The target is a transcriptional regulator of the XRE family.

Target sequence: MEKINNNLTSWDDHLDNKYGKQGTTTREKYEQEFEAFKIGVLIQEARKKQHLTQEQLAEKVGTTKNYISRIENNASDIRLSTLMRIISEGLGGHLKLSVDI

Starting binder: SSEELEEVLEEFDSDEEESIVLSPEIVRRAAERAQSPDAPPPPANGLGVPYDPKENILQIGFGGRGFELPLSQPVPLSELSSLERNMVRRFLRQ

Structure prediction before any mutation:
């Protein structure tokens, strides 16, 4: 399982000083970008489990290898429809979402 | 060296990064490059930079999440999660 280490107390103070405290618009933007980064990693993991190269996945989806590489490294600004197409047509899977409030 | 770094990045590109043990020298050089006064500004998405009271530890983080990467020991990528390996990849590419 992936290790997420948010117990680094000095790191939290550093982030507060640099990006603002939790709940501010600037800090929320950085936290949202981490979620998009995690989406890219999930796509990469799923592609590898299917034994596909980036080129092979791109061919299945009708896009370029460079686009797949970009999404796997940073899925910021990906359209939900494009994400769903990559998952269904490219990887043969289903997207399930949950929201914690 | 820059040749060694490019070989590592090629292993990421070919999905072979789990076989890599990063040398301490490559990690140290990447950390020094990131702290250079001539370095480009950090990206808006906030991939972290060293913080210390531990001089031999690089904290790699993103959006309030992080893990410690030793600057003086080999780094076997097989021991990292996929998320951590991708954070290393981004750090090395900057």
């Amino acid at each position: 399982m992936e290790k997420i280490n948010n117990n680094l107390t000095s790191w939290d103070d550093h982030l507060d000083n640099k990006y603002g405290k939790q709940g501010t618009t600037t800090r929320e933007k950085y936290e949202q970008e981490f979620e998009a980064f995690k989406i890219g990693v999930l796509i990469q993991e799923a592609r590898k489990k299917q034994h596909l190269t980036q080129e092979q996945l791109a061919e299945k989806v009708g896009t370029t290898k460079n686009y797949i590489s970009r999404i796997e490294n940073n899925a910021s600004d990906i359209r939900l429809s494009t994400l769903m197409r990559i998952i269904s047509e490219g990887l043969g899977g289903h997207l399930k979402l949950s929201v914690d409030i | 060296s820059s040749e060694e770094l490019e070989e590592v990045l090629e292993e990421f590109d070919s999905d072979e990064e789990e076989s890599i043990v990063l040398s301490p020298e490559i990690v140290r050089r990447a950390a020094e490059r990131a702290q250079s006064p001539d370095a480009p500004p950090p990206p808006a998405n906030g991939l972290g930079v060293p913080y210390d009271p531990k001089e031999n530890i690089l904290q790699i983080g993103f959006g309030g999440r992080g893990f410690e990467l030793p600057l003086s020991q080999p780094v076997p990528l097989s021991e990292l999660s996929s998320l951590e390996r991708n954070m290393v990849r981004r750090f090395l590419r900057q």

Every structure and binding outcome here is a computer prediction, and none is a laboratory measurement.

## Step 1: Positions 46 and 67

We begin with G46N and F67Q in the binder, and predicted binding is sharply reduced. G46, in a loop, only brushes the target's Y19 and Y30, while F67, on strand 2, makes no lasting contact. The variant cannot be placed reliably on the target. Losing a flexible glycine or an aromatic ring may disturb the binder's own shape, but we cannot separate the two.

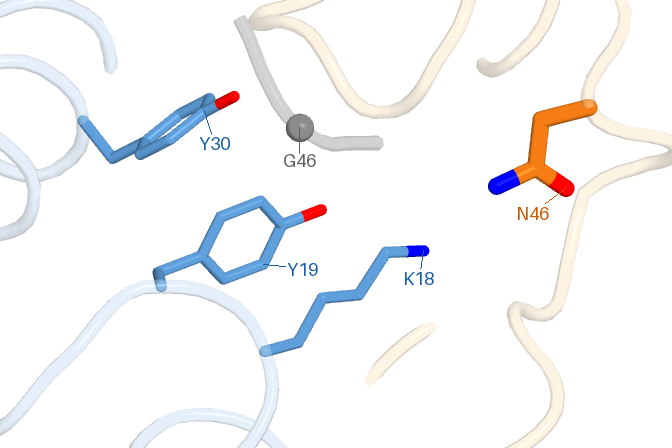
G46N overlaid on the earlier pose, with the old residue gray, the new one orange and target K18, Y19 and Y30 blue. The close-ups each come from a single predicted structure, whose polar contacts are dashed; some don't hold up in repeat predictions, and the text doesn't count them.

## Step 2: Positions 15 and 46

Back on the starting binder, D15N and G46S bring a large predicted loss. Loop residue D15 forms salt bridges with the target's R47 and K48, and asparagine has a similar size but lacks the negative charge. That could explain why no convincing complex emerges, although G46 has been replaced again too.

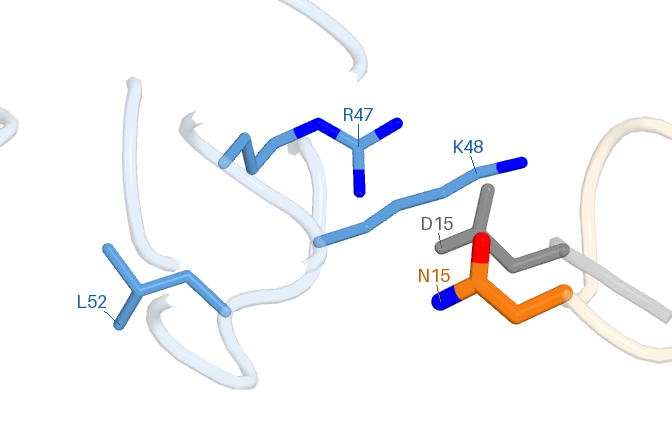
D15N superimposed on the earlier pose, near target R47, K48 and L52.

## Step 3: Positions 48 and 68

With G48P and E68Q, predicted binding is greatly improved, and this becomes our working design. Loop position 48 trades a faint contact with target W11 for one with H14, and position 68, on strand 2, stops grazing target L8.

The binder also moves, bringing its P50 against target H14 and taking its N45 off target E33. Proline may stiffen the loop, or removing a negative charge may help, but the direct contacts hardly explain so large a gain.

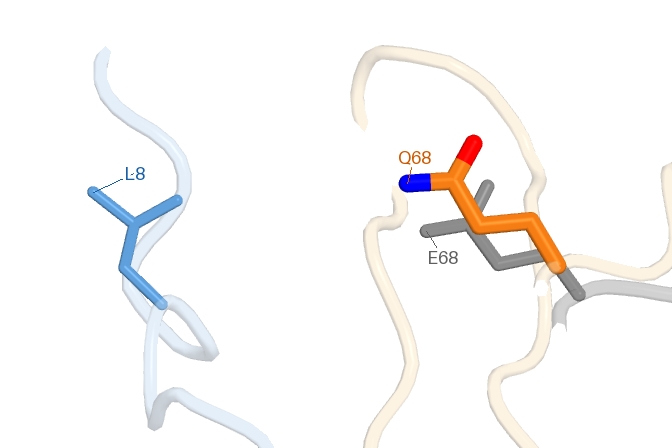
E68Q beside the target's L8.

## Step 4: Positions 51 and 64

Next come the loop swaps Y51L and G64W, which rank far worse than the working design. Y51 lightly touches target N7, and G64 sits just within reach of target W11, L15, E31 and F34. Afterward, the binder has no reliable placement. Tryptophan plausibly overfills the space that glycine occupies, though Y51L may contribute.

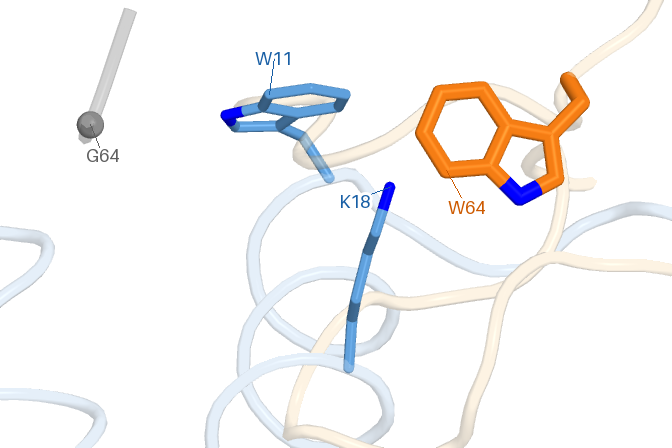
G64W overlaid on the earlier pose, with target W11 and K18.

## Step 5: Positions 82 and 90

On helix 3, S82N and R90I produce a steep predicted loss. S82 hydrogen-bonds to target E45, and R90 lies against target F37. The variant gives no trustworthy complex to inspect. Asparagine may fit poorly where a small hydroxyl meets the carboxylate, and branched isoleucine may be a poor substitute for arginine's long, flexible chain.

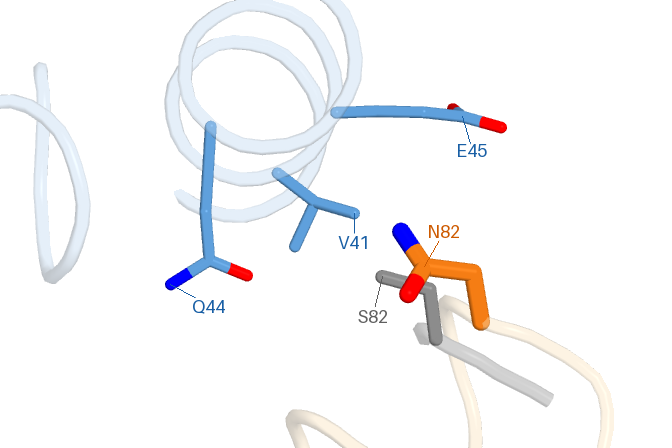
S82N with the target's V41, Q44 and E45.

## Step 6: Positions 53 and 83

Swap in P53S and L83I, and predicted binding is reduced. Loop position 53 loses its slight touch on target N7, while position 83, on helix 3, moves from target F37 to K38. As the binder shifts, its Y51 replaces its P50 against target W11 and H14, and its D52 hydrogen-bonds to the backbone of target T9. Leucine's shape may suit F37 better, or the loop may miss proline's rigidity.

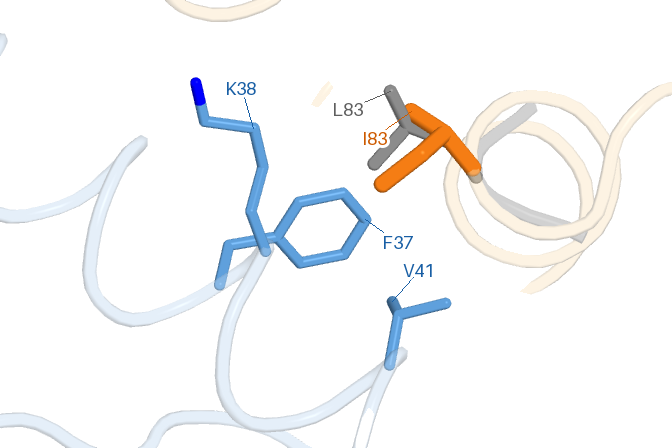
L83I alongside target F37, K38 and V41.

## Step 7: Positions 54 and 59

The pair K54M and Q59H ranks much worse. Loop position 54 has no stable target contact either way. On strand 1, Q59 only skims target T9 and W11, whereas histidine settles against W11.

In the altered pose, binder R65 gains a backbone hydrogen bond to target W11 and binder Q68 meets target L8, but binder F62 leaves target Y30. Perhaps that aromatic contact is worth more than the additions.

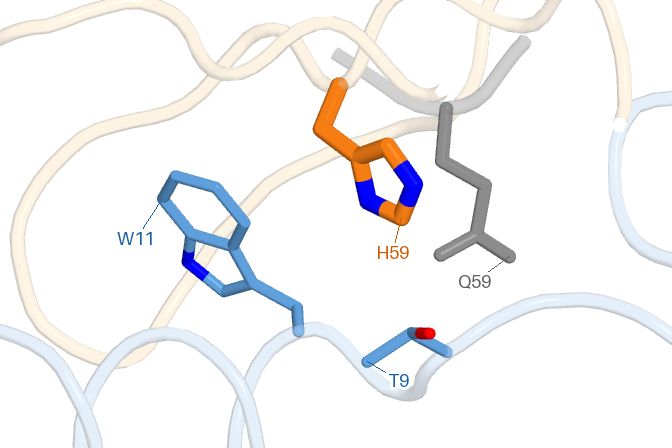
Q59H next to target T9 and W11.

## Step 8: Positions 54 and 82

K54W with S82R greatly reduces predicted binding, leaving no dependable pose. K54 has no regular partner on the target, but S82 has its hydrogen bond to target E45. You might expect arginine to pair well with that glutamate. It is much longer than serine, however, and target K48 is nearby, so crowding or repulsion is possible. The tryptophan could also be responsible.

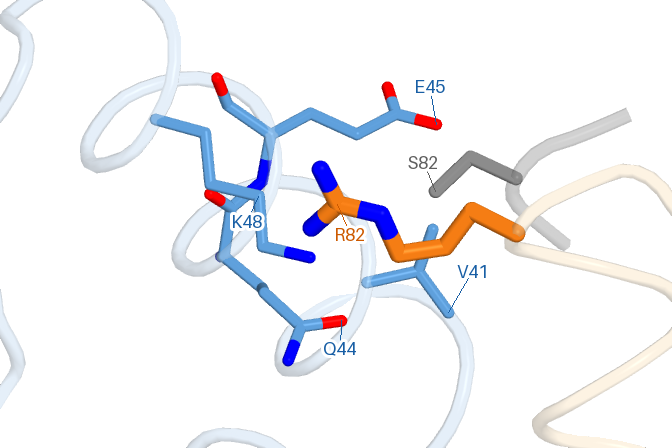
S82R among target V41, Q44, E45 and K48.

## Step 9: Positions 58 and 66

L58V and G66S give a predicted gain, and both join the working design. Position 58, on strand 1, stays out of steady contact with the target. On strand 2, G66 scarcely reaches target W11, while serine rests against it. Binder L83 also picks up target F34, and binder P50 releases target W11 and H14.

A small side chain filling space beside the tryptophan is an appealing explanation, though valine could be helping through the binder's fold.

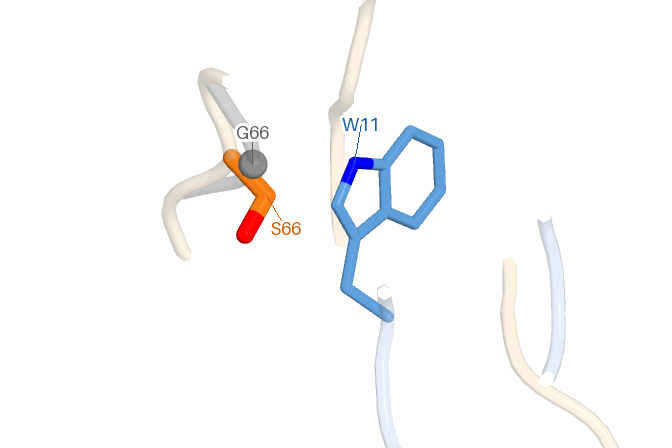
G66S beside the target's W11.

## Step 10: Positions 35 and 43

After Q35M and P43R, predicted binding is essentially unchanged. Neither loop position holds a contact with the target before or after, which fits the result even though the pose moves. We keep neither swap.

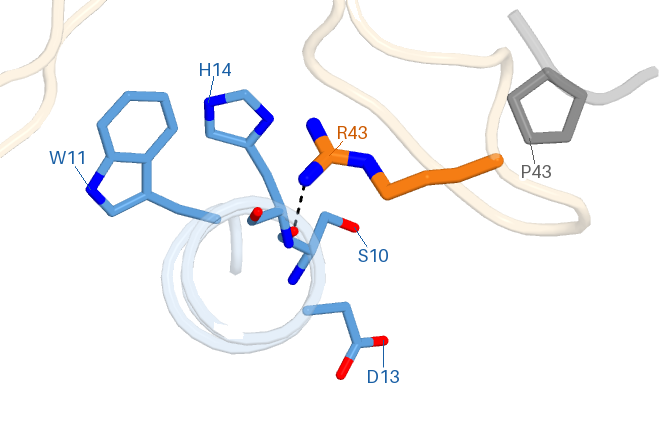
P43R with the earlier binder overlaid on the new pose, near target S10, W11, D13 and H14.

## Step 11: Positions 43 and 70

Now P43R comes with P70D, and the design ranks worse. Neither site engages the target directly, yet the binder shifts and its D15 loses the salt bridges to target R47 and K48. Since P43R is tolerated in step 10, suspicion falls on P70D, which may act at a distance by altering strand 2.

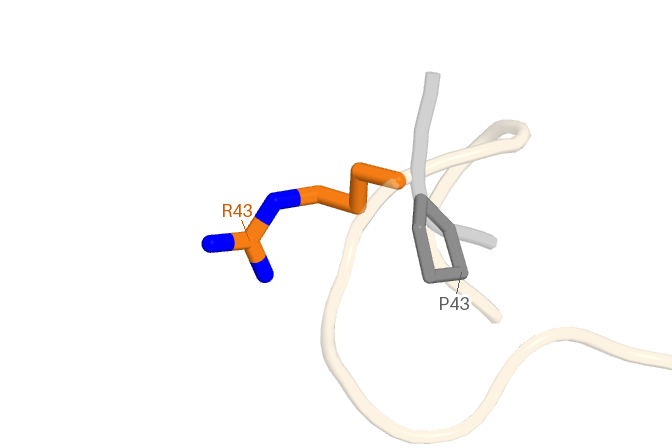
P43R, with no target residue close enough to draw.

## Step 12: Positions 43 and 50

Combining P43R with P50L causes a large predicted loss. Position 43 still has no steady partner. Unlike the proline it replaces, L50 in the loop presses against target W11 and H14, and binder P48 now meets target W11, L15 and Y19.

Meanwhile, binder D52 leaves target L8, and binder G63 loses its backbone hydrogen bond to target W11. The extra hydrophobic contact may pull the loop into a less favorable arrangement.

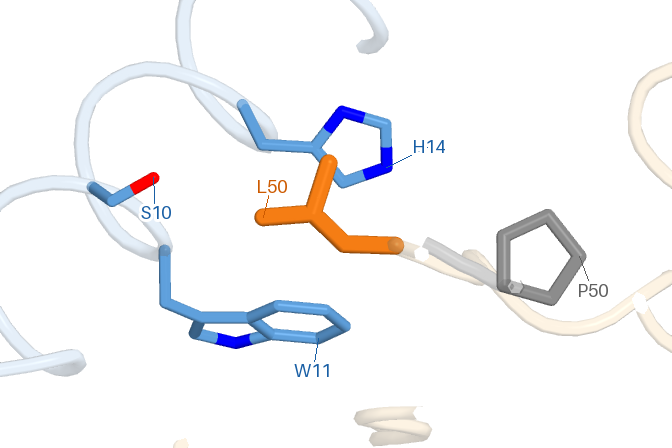
P50L with target S10, W11 and H14.

## Step 13: Positions 68 and 90

Q68N and R90I leave predicted binding reduced. In the working design, Q68 on strand 2 lies against target I4 and N5. Asparagine, one carbon shorter, loses those contacts as the pose changes. On helix 3, isoleucine preserves position 90's contact with target F37, so lost reach at 68 is the more visible explanation, without clearing R90I.

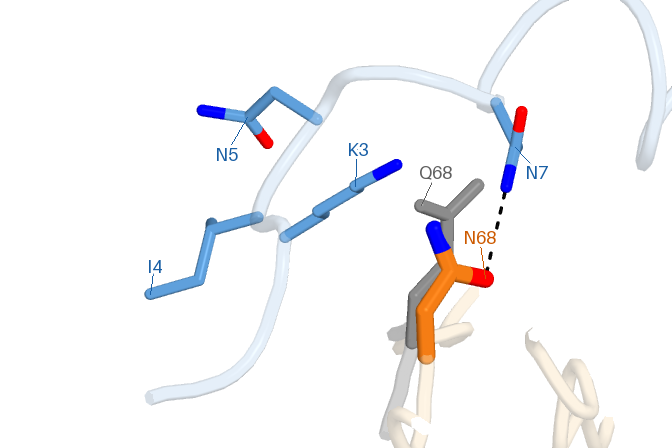
Q68N near the target's K3, I4, N5 and N7.

## Step 14: Positions 49 and 62

With V49H and F62I, the design ranks far worse. Loop residue V49 nestles against target W11 and H14, and the more polar histidine gives that up. On strand 1, F62 spans target Y30, E33, F34 and F37, while isoleucine retains only the phenylalanines.

The shifted binder brings its N45, L47 and P50 against target E33, Y30 and W11, respectively. These contacts apparently cannot replace what the compact valine and broad ring supply.

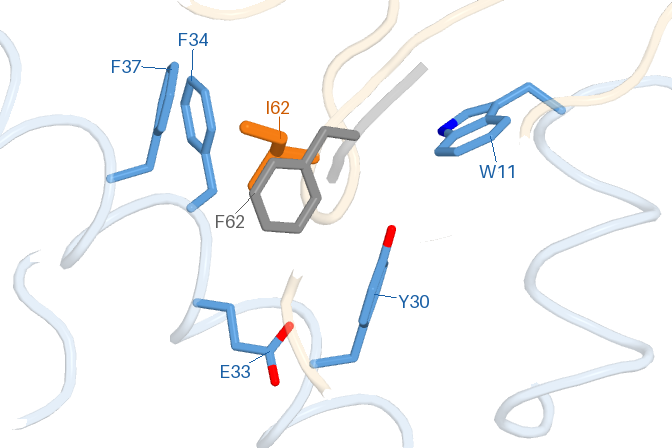
F62I among target W11, Y30, E33, F34 and F37.

## Step 15: Positions 66 and 89

S66L and R89L lead to a heavy predicted loss. On strand 2, L66 still contacts target W11, but on helix 3, L89 cannot make arginine's hydrogen bond to target N73.

The binder repositions, its R93 taking over that bond and its N45 meeting target E33. Its D52 leaves target L8, and target K48 loses the salt bridge from binder D15 while facing the like charge of binder R85. Either extra bulk at 66 or the missing arginine could drive this rearrangement.

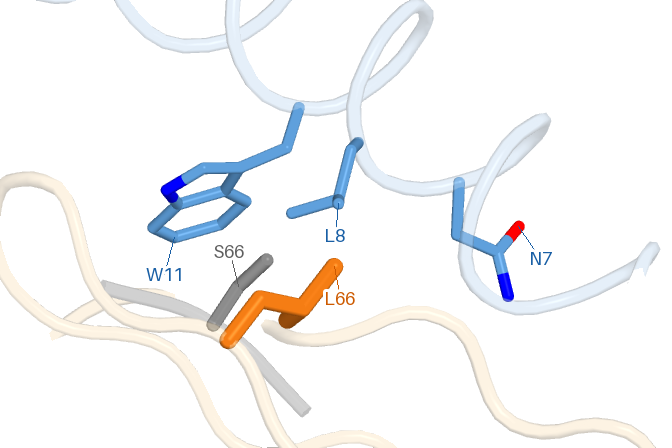
S66L alongside target N7, L8 and W11.

## Step 16: Positions 48 and 65

P48G and R65K rank about level with the working design, so neither is kept. The pose shifts, and loop position 48 loses only a glancing contact with target T9. On strand 2, lysine lies against target F34 as arginine does, probably because both offer a long hydrocarbon stem. Notice that the proline from step 3 appears dispensable here.

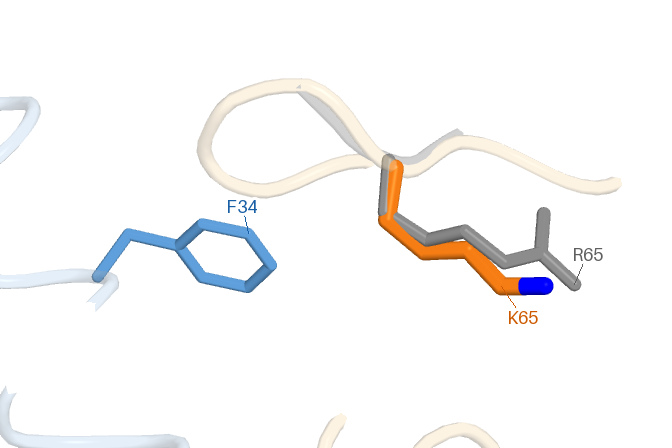
R65K beside the target's F34.

## Step 17: Positions 83 and 87

When we make L83F and M87Q on helix 3, predicted binding is strongly reduced. L83 fits against target F34 and F37, and M87 also meets F37. The variant's placement is too uncertain to read. A rigid ring may crowd this aromatic patch, and a polar amide may suit it less well than methionine does.

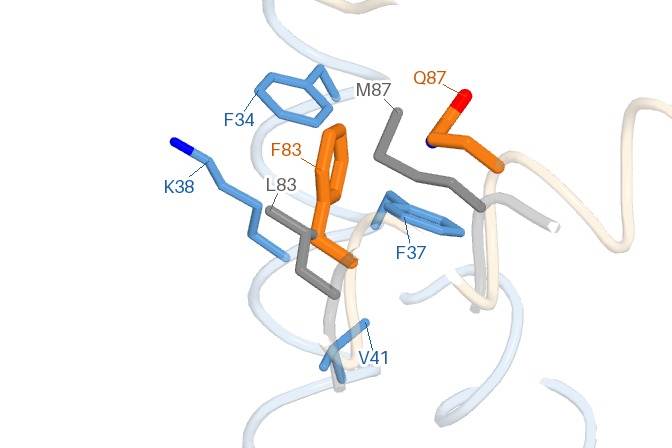
L83F and M87Q overlaid on the earlier pose, with target F34, F37, K38 and V41.

## Step 18: Positions 15 and 47

The loop swaps D15S and L47A rank much worse, with no credible bound arrangement. Binder L47 only grazes target L8 and T9, whereas D15 pairs with the positive charges of target R47 and K48. As in step 2, losing the carboxylate is a likely cause, although neither step tests it alone.

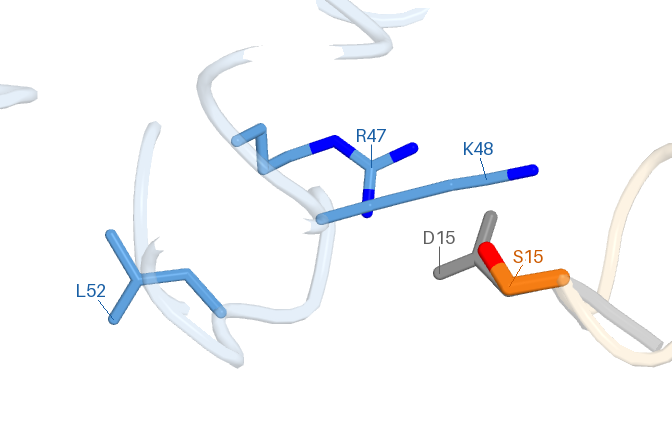
D15S superimposed on the earlier pose, near target R47, K48 and L52.

## What the predictions favor

The best design overall comes from step 9. It carries G48P, L58V, G66S and E68Q, ranks far better than the start, and has a confidently predicted interface.

Final binder: SSEELEEVLEEFDSDEEESIVLSPEIVRRAAERAQSPDAPPPPANGLPVPYDPKENIVQIGFGGRSFQLPLSQPVPLSELSSLERNMVRRFLRQ

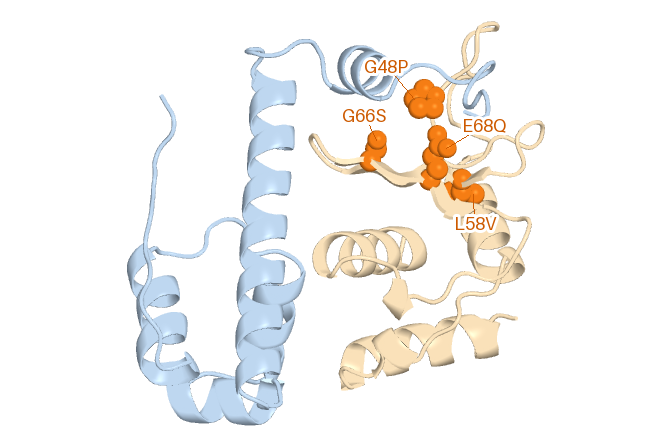
The whole final complex, with the target pale blue, the binder pale orange and side chains that differ from the start as orange spheres.

The predictions favor hydrophobic cover for the target's Y30, F34 and F37. The binder supplies an aromatic ring at 62, leucine at 83, methionine at 87 and long side chains at 65 and 90. Around target W11, they favor modest size: valine at 49, serine at 66 and glycines at 63 and 64. Glutamine at 68 has the reach for target I4 and N5.

Polar partners complete the modelled interface. The binder's acidic D15 pairs with target R47 and K48, and its E17 with K48. Its S82, N86 and R89 hydrogen-bond to target E45, Q44 and N73, respectively. Binder E17, G63 and N86 are never swapped, so their roles rest on the structure alone.

Because every step pairs two swaps, advice on single positions remains an inference. Still, the predictions argue against neutralizing 15, enlarging 64, 66 or 82, shortening 68, or reshaping the hydrophobic side chains at 62, 83 and 87. They also favor preserving the existing contacts over adding new ones near target W11 that displace them.